# Designing a minibinder against a DinB family protein

The target is a DinB family protein from an Anaerolineales bacterium.

Target sequence: MTRRAMLLDALAATPADVGLLLRRLPAAAAGVRPAADVWSVADVLCHLAVTEGLYRARLQRVVGEERPFLPYIHPDAAGHEAERPLAELIADFAEARAETLVFLRELPPGAWQRRAVHETLGETTFRYLVQGLVDHDTAHLSQLAALLQRRRAAGEGEGG

Starting binder sequence: VDEEDLLMLLLELRMMLYKNLDDGDEDEVEELFELMIKVREKLFRKDSDGGDDDDDDDDDDDV

Predicted complex (target, then binder):
């Protein structure tokens, strides 16, 4: 399997991996922040859905412009916007990812070598930016896993 | 409990594989990718159940 195909496989797998991690989480627990400065599961899912559109737009600029300058993306926690069901948050991210995958899978192979200048990384390529999206997914999956472990530890301490 | 261990292994495999994808040795990258696929298969099959799991055979041991 090519390394490009492995990156596409990773991106396609993330929504299912999120669903797997969260399959036993009660819907009411999704919005619980463990501390004032710690994101809830819902905050992480909202962040994933919002940043997906920003990442996709960035990739689209690299395809459509010669060597564009890409400013750093500053994600905002949108945790106060709306209390939303867990299933909707998962579905919104999955739908946003599906749009990105349609875009990525329709590109000619030469597009993946197109260059850009990232504010903090400097010279980069479309391929490396896609790698960055995969890394972003992995970081947030680990974040979700840590939230679940923290919840289990708290439940065992209380006796249930 | 072993389901939780498989989930943690999956996340570690994702991190190791994709962090080293461009710079990693091709054989190591392929082995990590195959292991990750197998871990996913076990995680999803544990929920559906019903299958007899006897795929740990070593075909090399046959005469």
């Amino acid at each position: 399997m090519t390394r490009r195909a492995m990156l596409l496989d990773a991106l396609a797998a993330t929504p299912a991996d999120v669903g797997l991690l969260l399959r036993r989480l009660p819907a009411a627990a999704a919005g619980v922040r463990p501390a004032a400065d710690v994101w809830s599961v819902a905050d992480v899912l909202c962040h994933l859905a919002v940043t997906e559109g920003l990442y996709r737009a960035r990739l689209q600029r690299v395809v459509g412009e010669e060597r564009p300058f890409l400013p750093y993306i500053h994600p905002d926690a949108a945790g106060h916007e709306a209390e939303r069901p867990l299933a909707e948050l998962i579905a919104d991210f999955a739908e946003a990812r599906a749009e990105t995958l349609v875009f990525l899978r329709e590109l000619p192979p030469g597009a993946w070598q197109r260059r850009a200048v990232h504010e903090t990384l400097g010279e980069t390529t479309f391929r490396y930016l896609v790698q960055g999206l995969v890394d972003h997914d992995t970081a947030h999956l680990s974040q979700l896993a840590a939230l679940l472990q923290r919840r289990r530890a708290a439940g065992e301490g209380e006796g249930g | 409990v072993d389901e939780e261990d498989l989930l943690m292994l999956l996340l570690e495999l994702r991190m190791m594989l994709y962090k080293n994808l461009d710079d990693g040795d091709e054989d190591e990258v392929e082995e990590l990718f195959e292991l990750m696929i197998k871990v996913r298969e076990k995680l999803f099959r544990k929920d559906s159940d019903g299958g007899d799991d006897d795929d740990d055979d070593d075909d090399d041991d046959d005469v």

All structures and binding effects here are computed, not measured, and may be mistaken.

## Contacts along the binder's helices

Problem: Is a variant with phenylalanine in place of Glu3 and alanine in place of Val29 worth making for tighter binding?

Solution: No, it is predicted to bind worse, so the starting design stays. Binder Glu3 forms salt bridges with target Arg23 and Arg24, while binder Val29 rests against target Met6. The variant gives up both a charge and some nonpolar surface, and cannot be placed reliably on the target. Either substitution could be responsible.

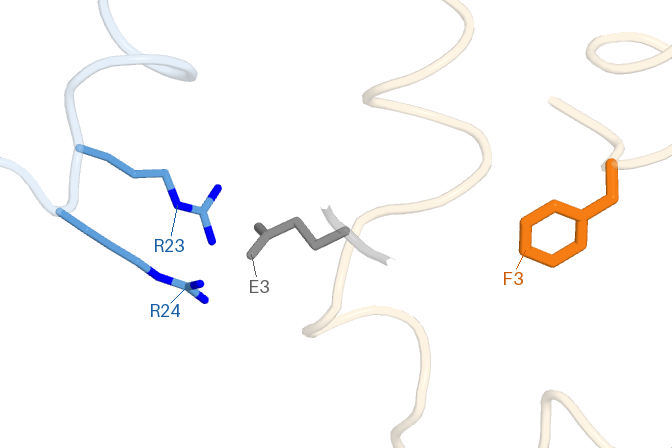
Phenylalanine (orange) in place of Glu3 (gray), overlaid on the earlier pose, with target Arg23 and Arg24 in blue. Each close-up shows one of several predicted models, with close polar atoms joined by dashes; the text counts only contacts that most of the models share.

Problem: What happens to binding with alanine in place of Met8?

Solution: Predicted binding weakens. Binder Met8, on the first helix, only grazes target Ala145 and Gln149. Such light contact does not explain the loss, and the variant's position on the target is uncertain.

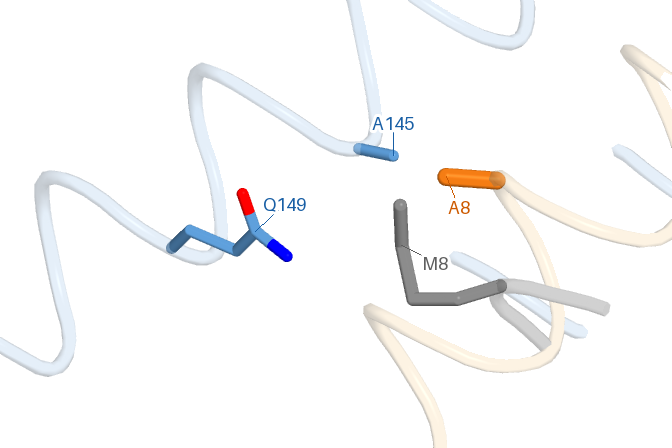
Alanine in place of Met8, overlaid on the earlier pose near target Ala145 and Gln149.

Problem: With phenylalanine in place of Tyr18, would the binder hold the target more firmly?

Solution: No, less firmly, according to the prediction. Binder Tyr18 lies against target Met6, Leu7, Ala10 and Val134 and hydrogen-bonds to the backbone of that methionine. Phenylalanine keeps the ring but lacks the hydroxyl. Perhaps a ring sits poorly here without that anchor, though there is no dependable pose to check.

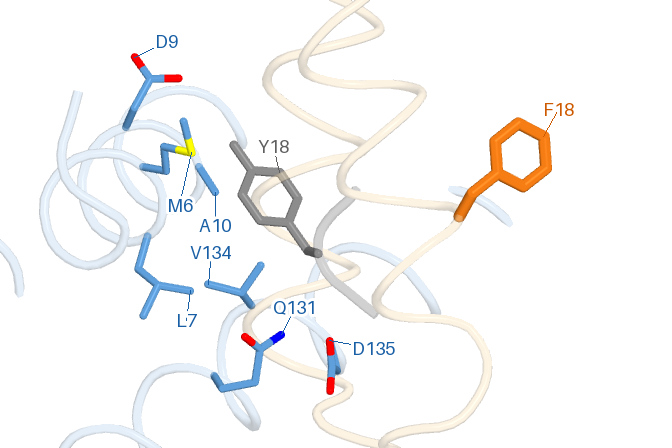
Phenylalanine in place of Tyr18, overlaid on the earlier pose near target Met6, Leu7, Ala10 and Val134.

Problem: Is it true that histidine in place of Arg14 leaves binding unaffected?

Solution: No, binding is expected to drop. From the middle of the first helix, binder Arg14 forms a salt bridge with target Asp17 and hydrogen-bonds to target Thr14, Thr138 and the Ala10 backbone. Histidine, shorter and mostly neutral, probably cannot sustain this network, although its own contacts remain unresolved.

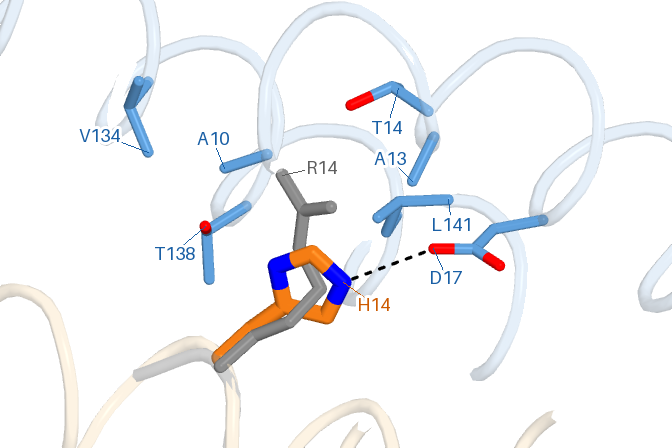
Histidine in place of Arg14, with target Ala10, Thr14, Asp17 and Thr138.

Problem: Does tyrosine in place of Leu11 give a tighter hold on the target than the best design so far has?

Solution: No, modelled binding is weaker. Binder Leu11 meets target Leu141 in a simple hydrophobic contact. The larger, more polar tyrosine may fit this spot badly, but no clear binding arrangement emerges to show how.

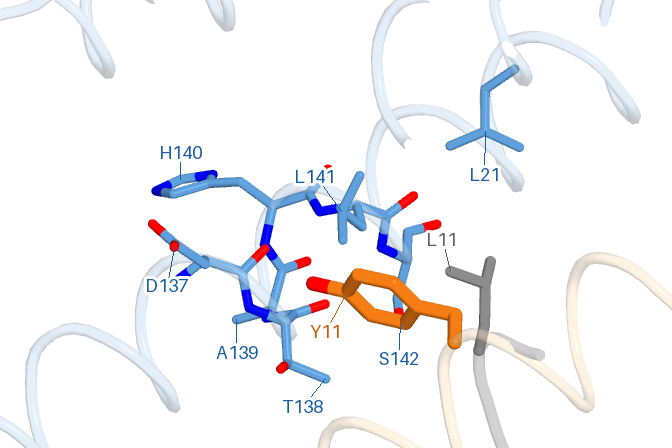
Tyrosine in place of Leu11, overlaid on the earlier pose near target Thr138, Leu141 and Ser142.

Problem: Does the variant with valine in place of Asp47 bind more tightly than the best design so far?

Solution: No, it is predicted to bind less tightly. Binder Asp47, on the second helix, lies against target Arg23 and forms a salt bridge with it. The variant's placement is unreliable, but valine's inability to pair with that charge is a plausible cause.

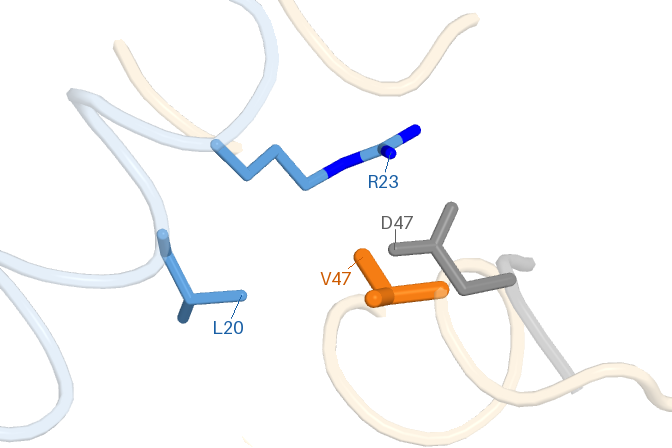
Valine in place of Asp47, with target Leu20 and Arg23.

Problem: Is leucine in place of Met8 worth synthesizing if the goal is tighter binding?

Solution: No, computed binding is worse, and the starting design remains the best so far. Leucine preserves the nonpolar character near target Ala145 and Gln149, yet, like alanine, it yields no trustworthy pose. Methionine's faint contacts leave the preference unexplained.

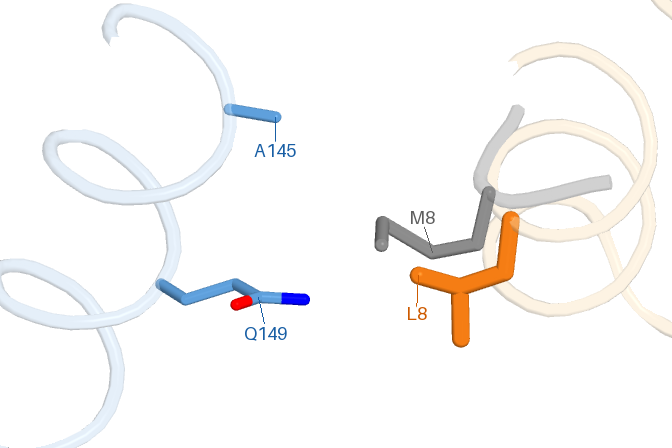
Leucine in place of Met8, overlaid on the earlier pose near target Ala145 and Gln149.

## The patch around target Arg3

Problem: What happens to binding with phenylalanine in place of Leu21 and arginine in place of Ile37?

Solution: Predicted binding improves, and both substitutions are carried forward. Binder Leu21 touches target Arg3 and Leu7, and its backbone hydrogen-bonds to that arginine. Phenylalanine keeps these contacts and also reaches target Met6 and Gln131, while binder Arg14 gains a salt bridge with target Asp137. Binder position 37 makes no lasting target contact before or after. The broader ring may fill the patch better, but this variant cannot separate the two substitutions.

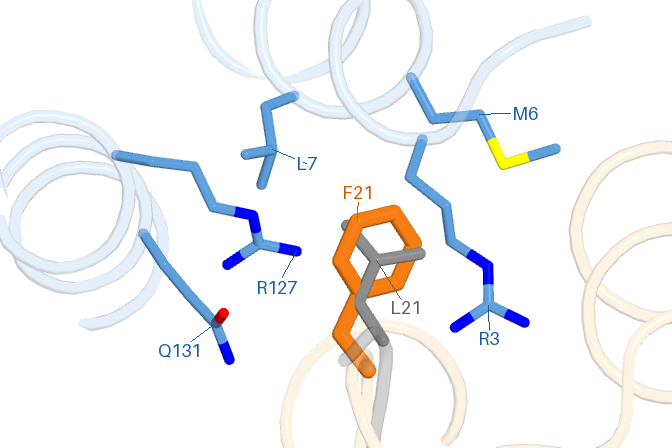
Phenylalanine in place of binder Leu21, with target Arg3, Met6, Leu7 and Gln131.

Problem: With lysine in place of Leu10 and tyrosine in place of Phe21, would the binder hold on more firmly?

Solution: No, its predicted hold is far weaker, and neither substitution is kept. Binder Leu10 only brushes target Asp17, whereas binder Phe21 covers the patch around target Met6 and Leu7. Both replacements add polarity, and without a credible pose the loss cannot be assigned to either.

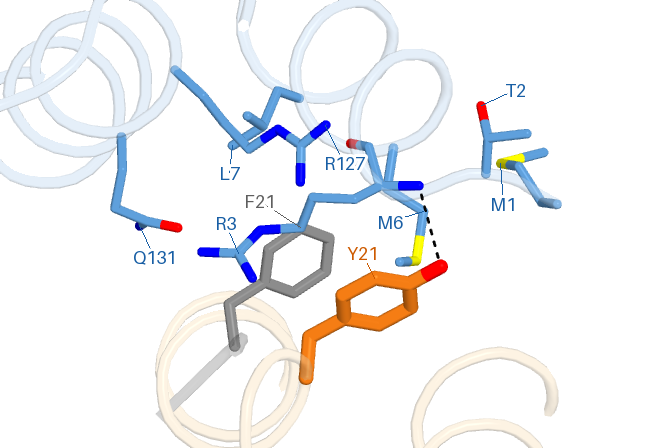
Tyrosine in place of Phe21, with target Met1, Arg3, Met6, Leu7 and Gln131.

Problem: Is it true that histidine in place of Phe21 leaves binding unaffected?

Solution: Yes, predicted binding is essentially unchanged, and Phe21 stays. Histidine gives up phenylalanine's packing and merely skims target Arg3. Elsewhere, binder Tyr18 trades its hydrogen bond to target Met6 for one to target Asp9, binder Asp47 settles against target Arg23, and binder Arg14 loses bonds to target Ala10 and Asp137. These shifts do not clearly explain why the lost packing is tolerated.

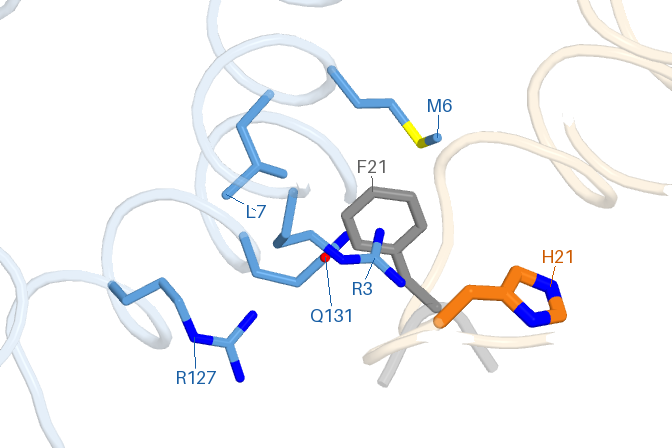
Histidine in place of Phe21, with target Arg3, Met6, Leu7 and Gln131.

## The two ends of the first helix

Problem: Compared with the best design so far, does tyrosine in place of Glu3 tighten binding?

Solution: Yes, modelled binding is tighter, and Tyr3 is kept. The salt bridges with target Arg23 and Arg24 disappear, but the ring lies against target Leu20 and Arg23, and the tyrosine hydrogen-bonds to that leucine's backbone. Packing with a polar anchor appears to outweigh charge pairing here.

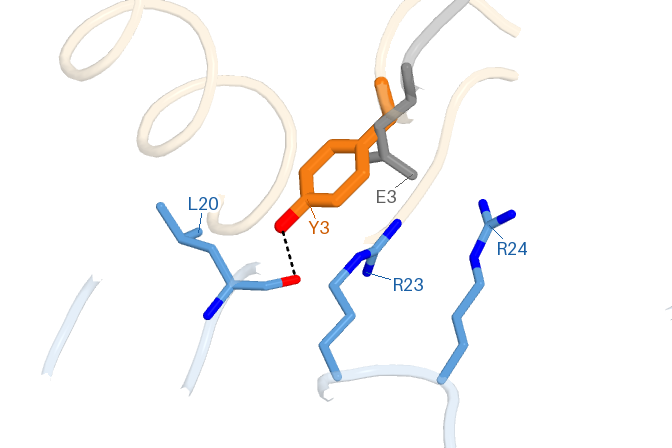
Tyrosine in place of Glu3, with target Leu20, Arg23 and Arg24.

Problem: Does the variant with methionine in place of Tyr18 bind more tightly than the best design so far?

Solution: Yes, it is predicted to bind more tightly, and Met18 is carried forward. Methionine gives up tyrosine's contacts with target Met6, Leu7 and Ala10 and nestles against target Gln131, Val134 and Asp135. Binder Asp22 gains a hydrogen bond to target Gln131, although binder Arg14 loses its salt bridge with target Asp137. A flexible chain may follow this surface better than either aromatic ring, making the hydroxyl dispensable.

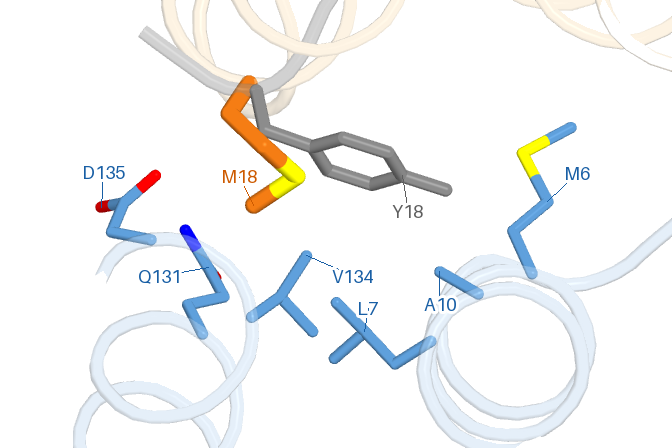
Methionine in place of Tyr18, with target Met6, Gln131, Val134 and Asp135.

## The surfaces around target Leu20 and Met6

Problem: Is a variant with serine in place of binder Leu7 and aspartate in place of Glu30 worth making for tighter binding?

Solution: No, it is expected to bind far worse and is set aside. Binder Leu7 touches target Leu20 and Leu21, but serine reaches only the former. Binder Glu30 leans on target Met6, which the shorter aspartate scarcely meets. Binder Tyr3 also loses its hydrogen bond to target Leu20. Thinner packing at either site could be the cause, and new salt bridges elsewhere do not make up for it.

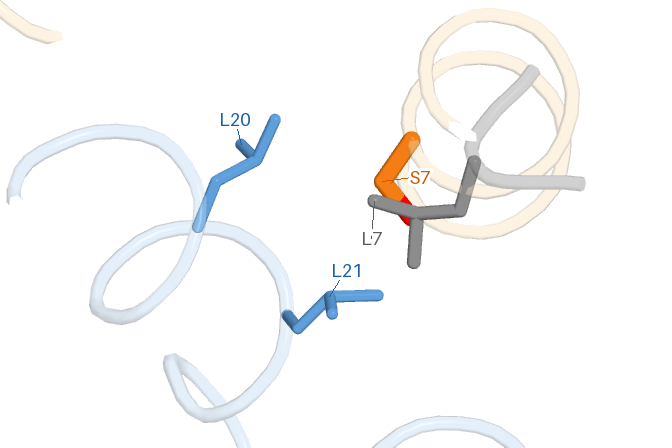
Serine in place of binder Leu7, with target Leu20 and Leu21.

Problem: What happens to binding with alanine in place of Leu43?

Solution: Computed binding becomes much weaker, so Leu43 stays. From the binder's second helix, leucine presses against target Leu20, which alanine hardly reaches. Binder Tyr3 also loses its contacts with target Arg23, while binder Glu4 gains a salt bridge with target Arg152. Keeping target Leu20 covered seems to matter more than that added charge pair.

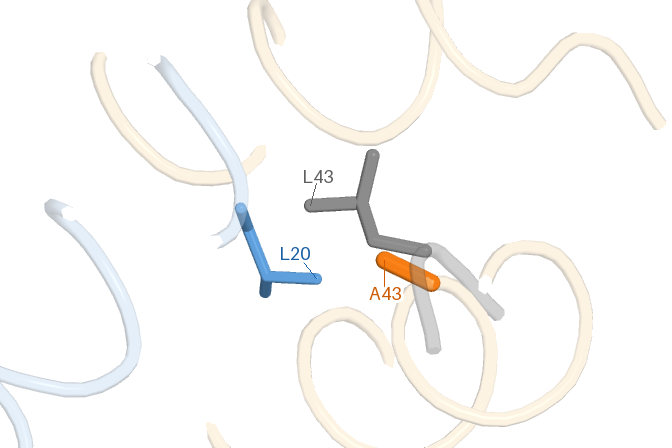
Alanine in place of Leu43, with target Leu20.

Problem: With tyrosine in place of Phe21 as the only substitution, would the binder hold on more firmly?

Solution: No, far less firmly in the prediction, so Phe21 remains. Tyrosine still touches target Arg3, Met6 and Leu7 and adds hydrogen bonds to the backbone of the first two. However, it loses contact with target Gln131, and binder Arg40 no longer lies against target Asp17. Stripping water from the hydroxyl and making room for it may cost more than the new bonds repay.

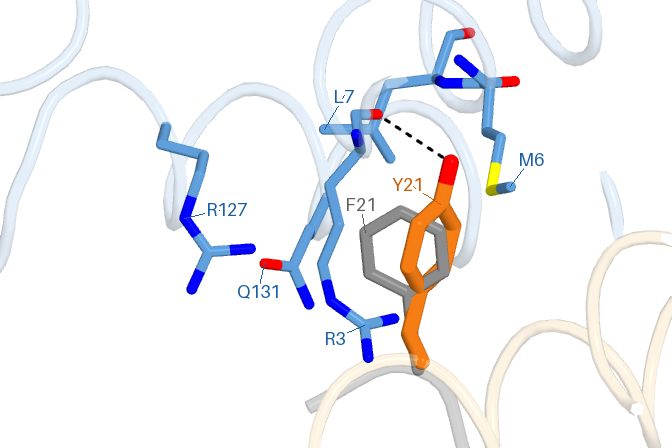
Tyrosine in place of Phe21, with target Arg3, Met6, Leu7 and Gln131.

Problem: Is it true that methionine in place of binder Leu7 leaves binding unaffected?

Solution: No, predicted binding rises, and Met7 is kept. Like leucine, methionine contacts target Leu20 and Leu21. Elsewhere, binder Glu4 gains a salt bridge with target Arg152, and binder Met18 reaches target Leu7. Methionine may let the helix settle more snugly. The salt bridge alone is an unlikely explanation, since it also appears in variants that fare much worse.

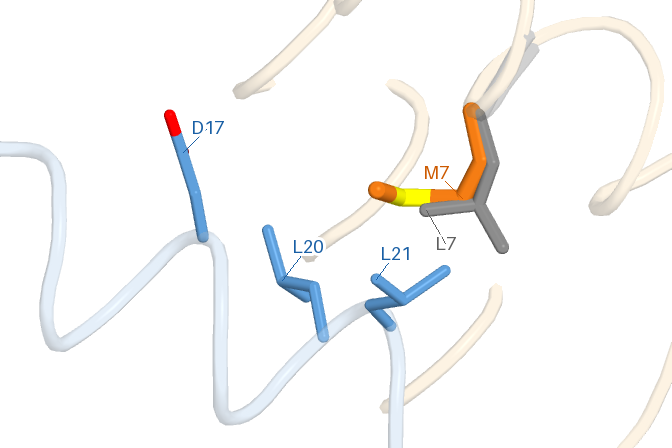
Methionine in place of binder Leu7, with target Asp17, Leu20 and Leu21.

## The whole interface

The best design overall carries Tyr3, Met7, Met18, Phe21 and Arg37. It is predicted to bind far better than the starting design, and its interface is modelled with confidence.

Final binder sequence: VDYEDLMMLLLELRMMLMKNFDDGDEDEVEELFELMRKVREKLFRKDSDGGDDDDDDDDDDDV

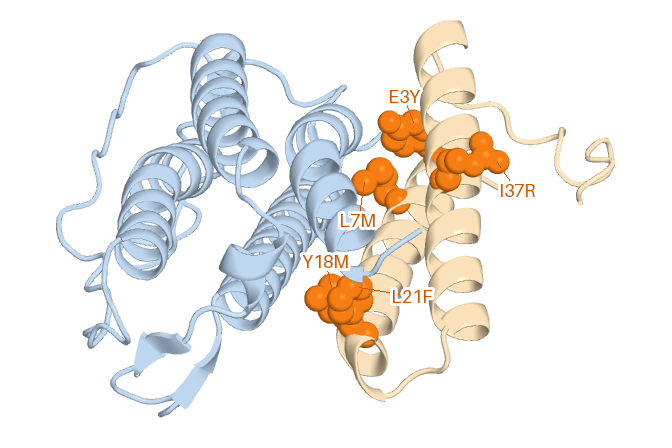
The final complex, with the target pale blue, the binder pale orange and the side chains that differ from the start as orange spheres.

The predictions favor generous nonpolar cover around target Leu20 and Leu21, supplied by binder Met7, Leu43 and Phe44, with Tyr3 adding a ring that can also hydrogen-bond. Along the first helix, they favor leucine at position 11 against target Leu141, flexible methionine at 18 against target Val134, and phenylalanine at 21 against target Met6 and Leu7, where histidine is tolerated. Binder Val29, Glu30 and Phe33 complete the cover of target Met6.

Among charged residues, the predictions favor keeping binder Arg14 opposite target Asp17 and binder Asp47 opposite target Arg23. Binder Glu4, Asp22 and Arg40 also form modelled salt bridges, though no variant tests them directly.

The predictions argue against shrinking binder Leu43, placing tyrosine at 11 or 21 or phenylalanine at 18, and exchanging Met8 for alanine or leucine. On this surface, an extra hydrogen bond or salt bridge seems to help only when the surrounding side chains still fit.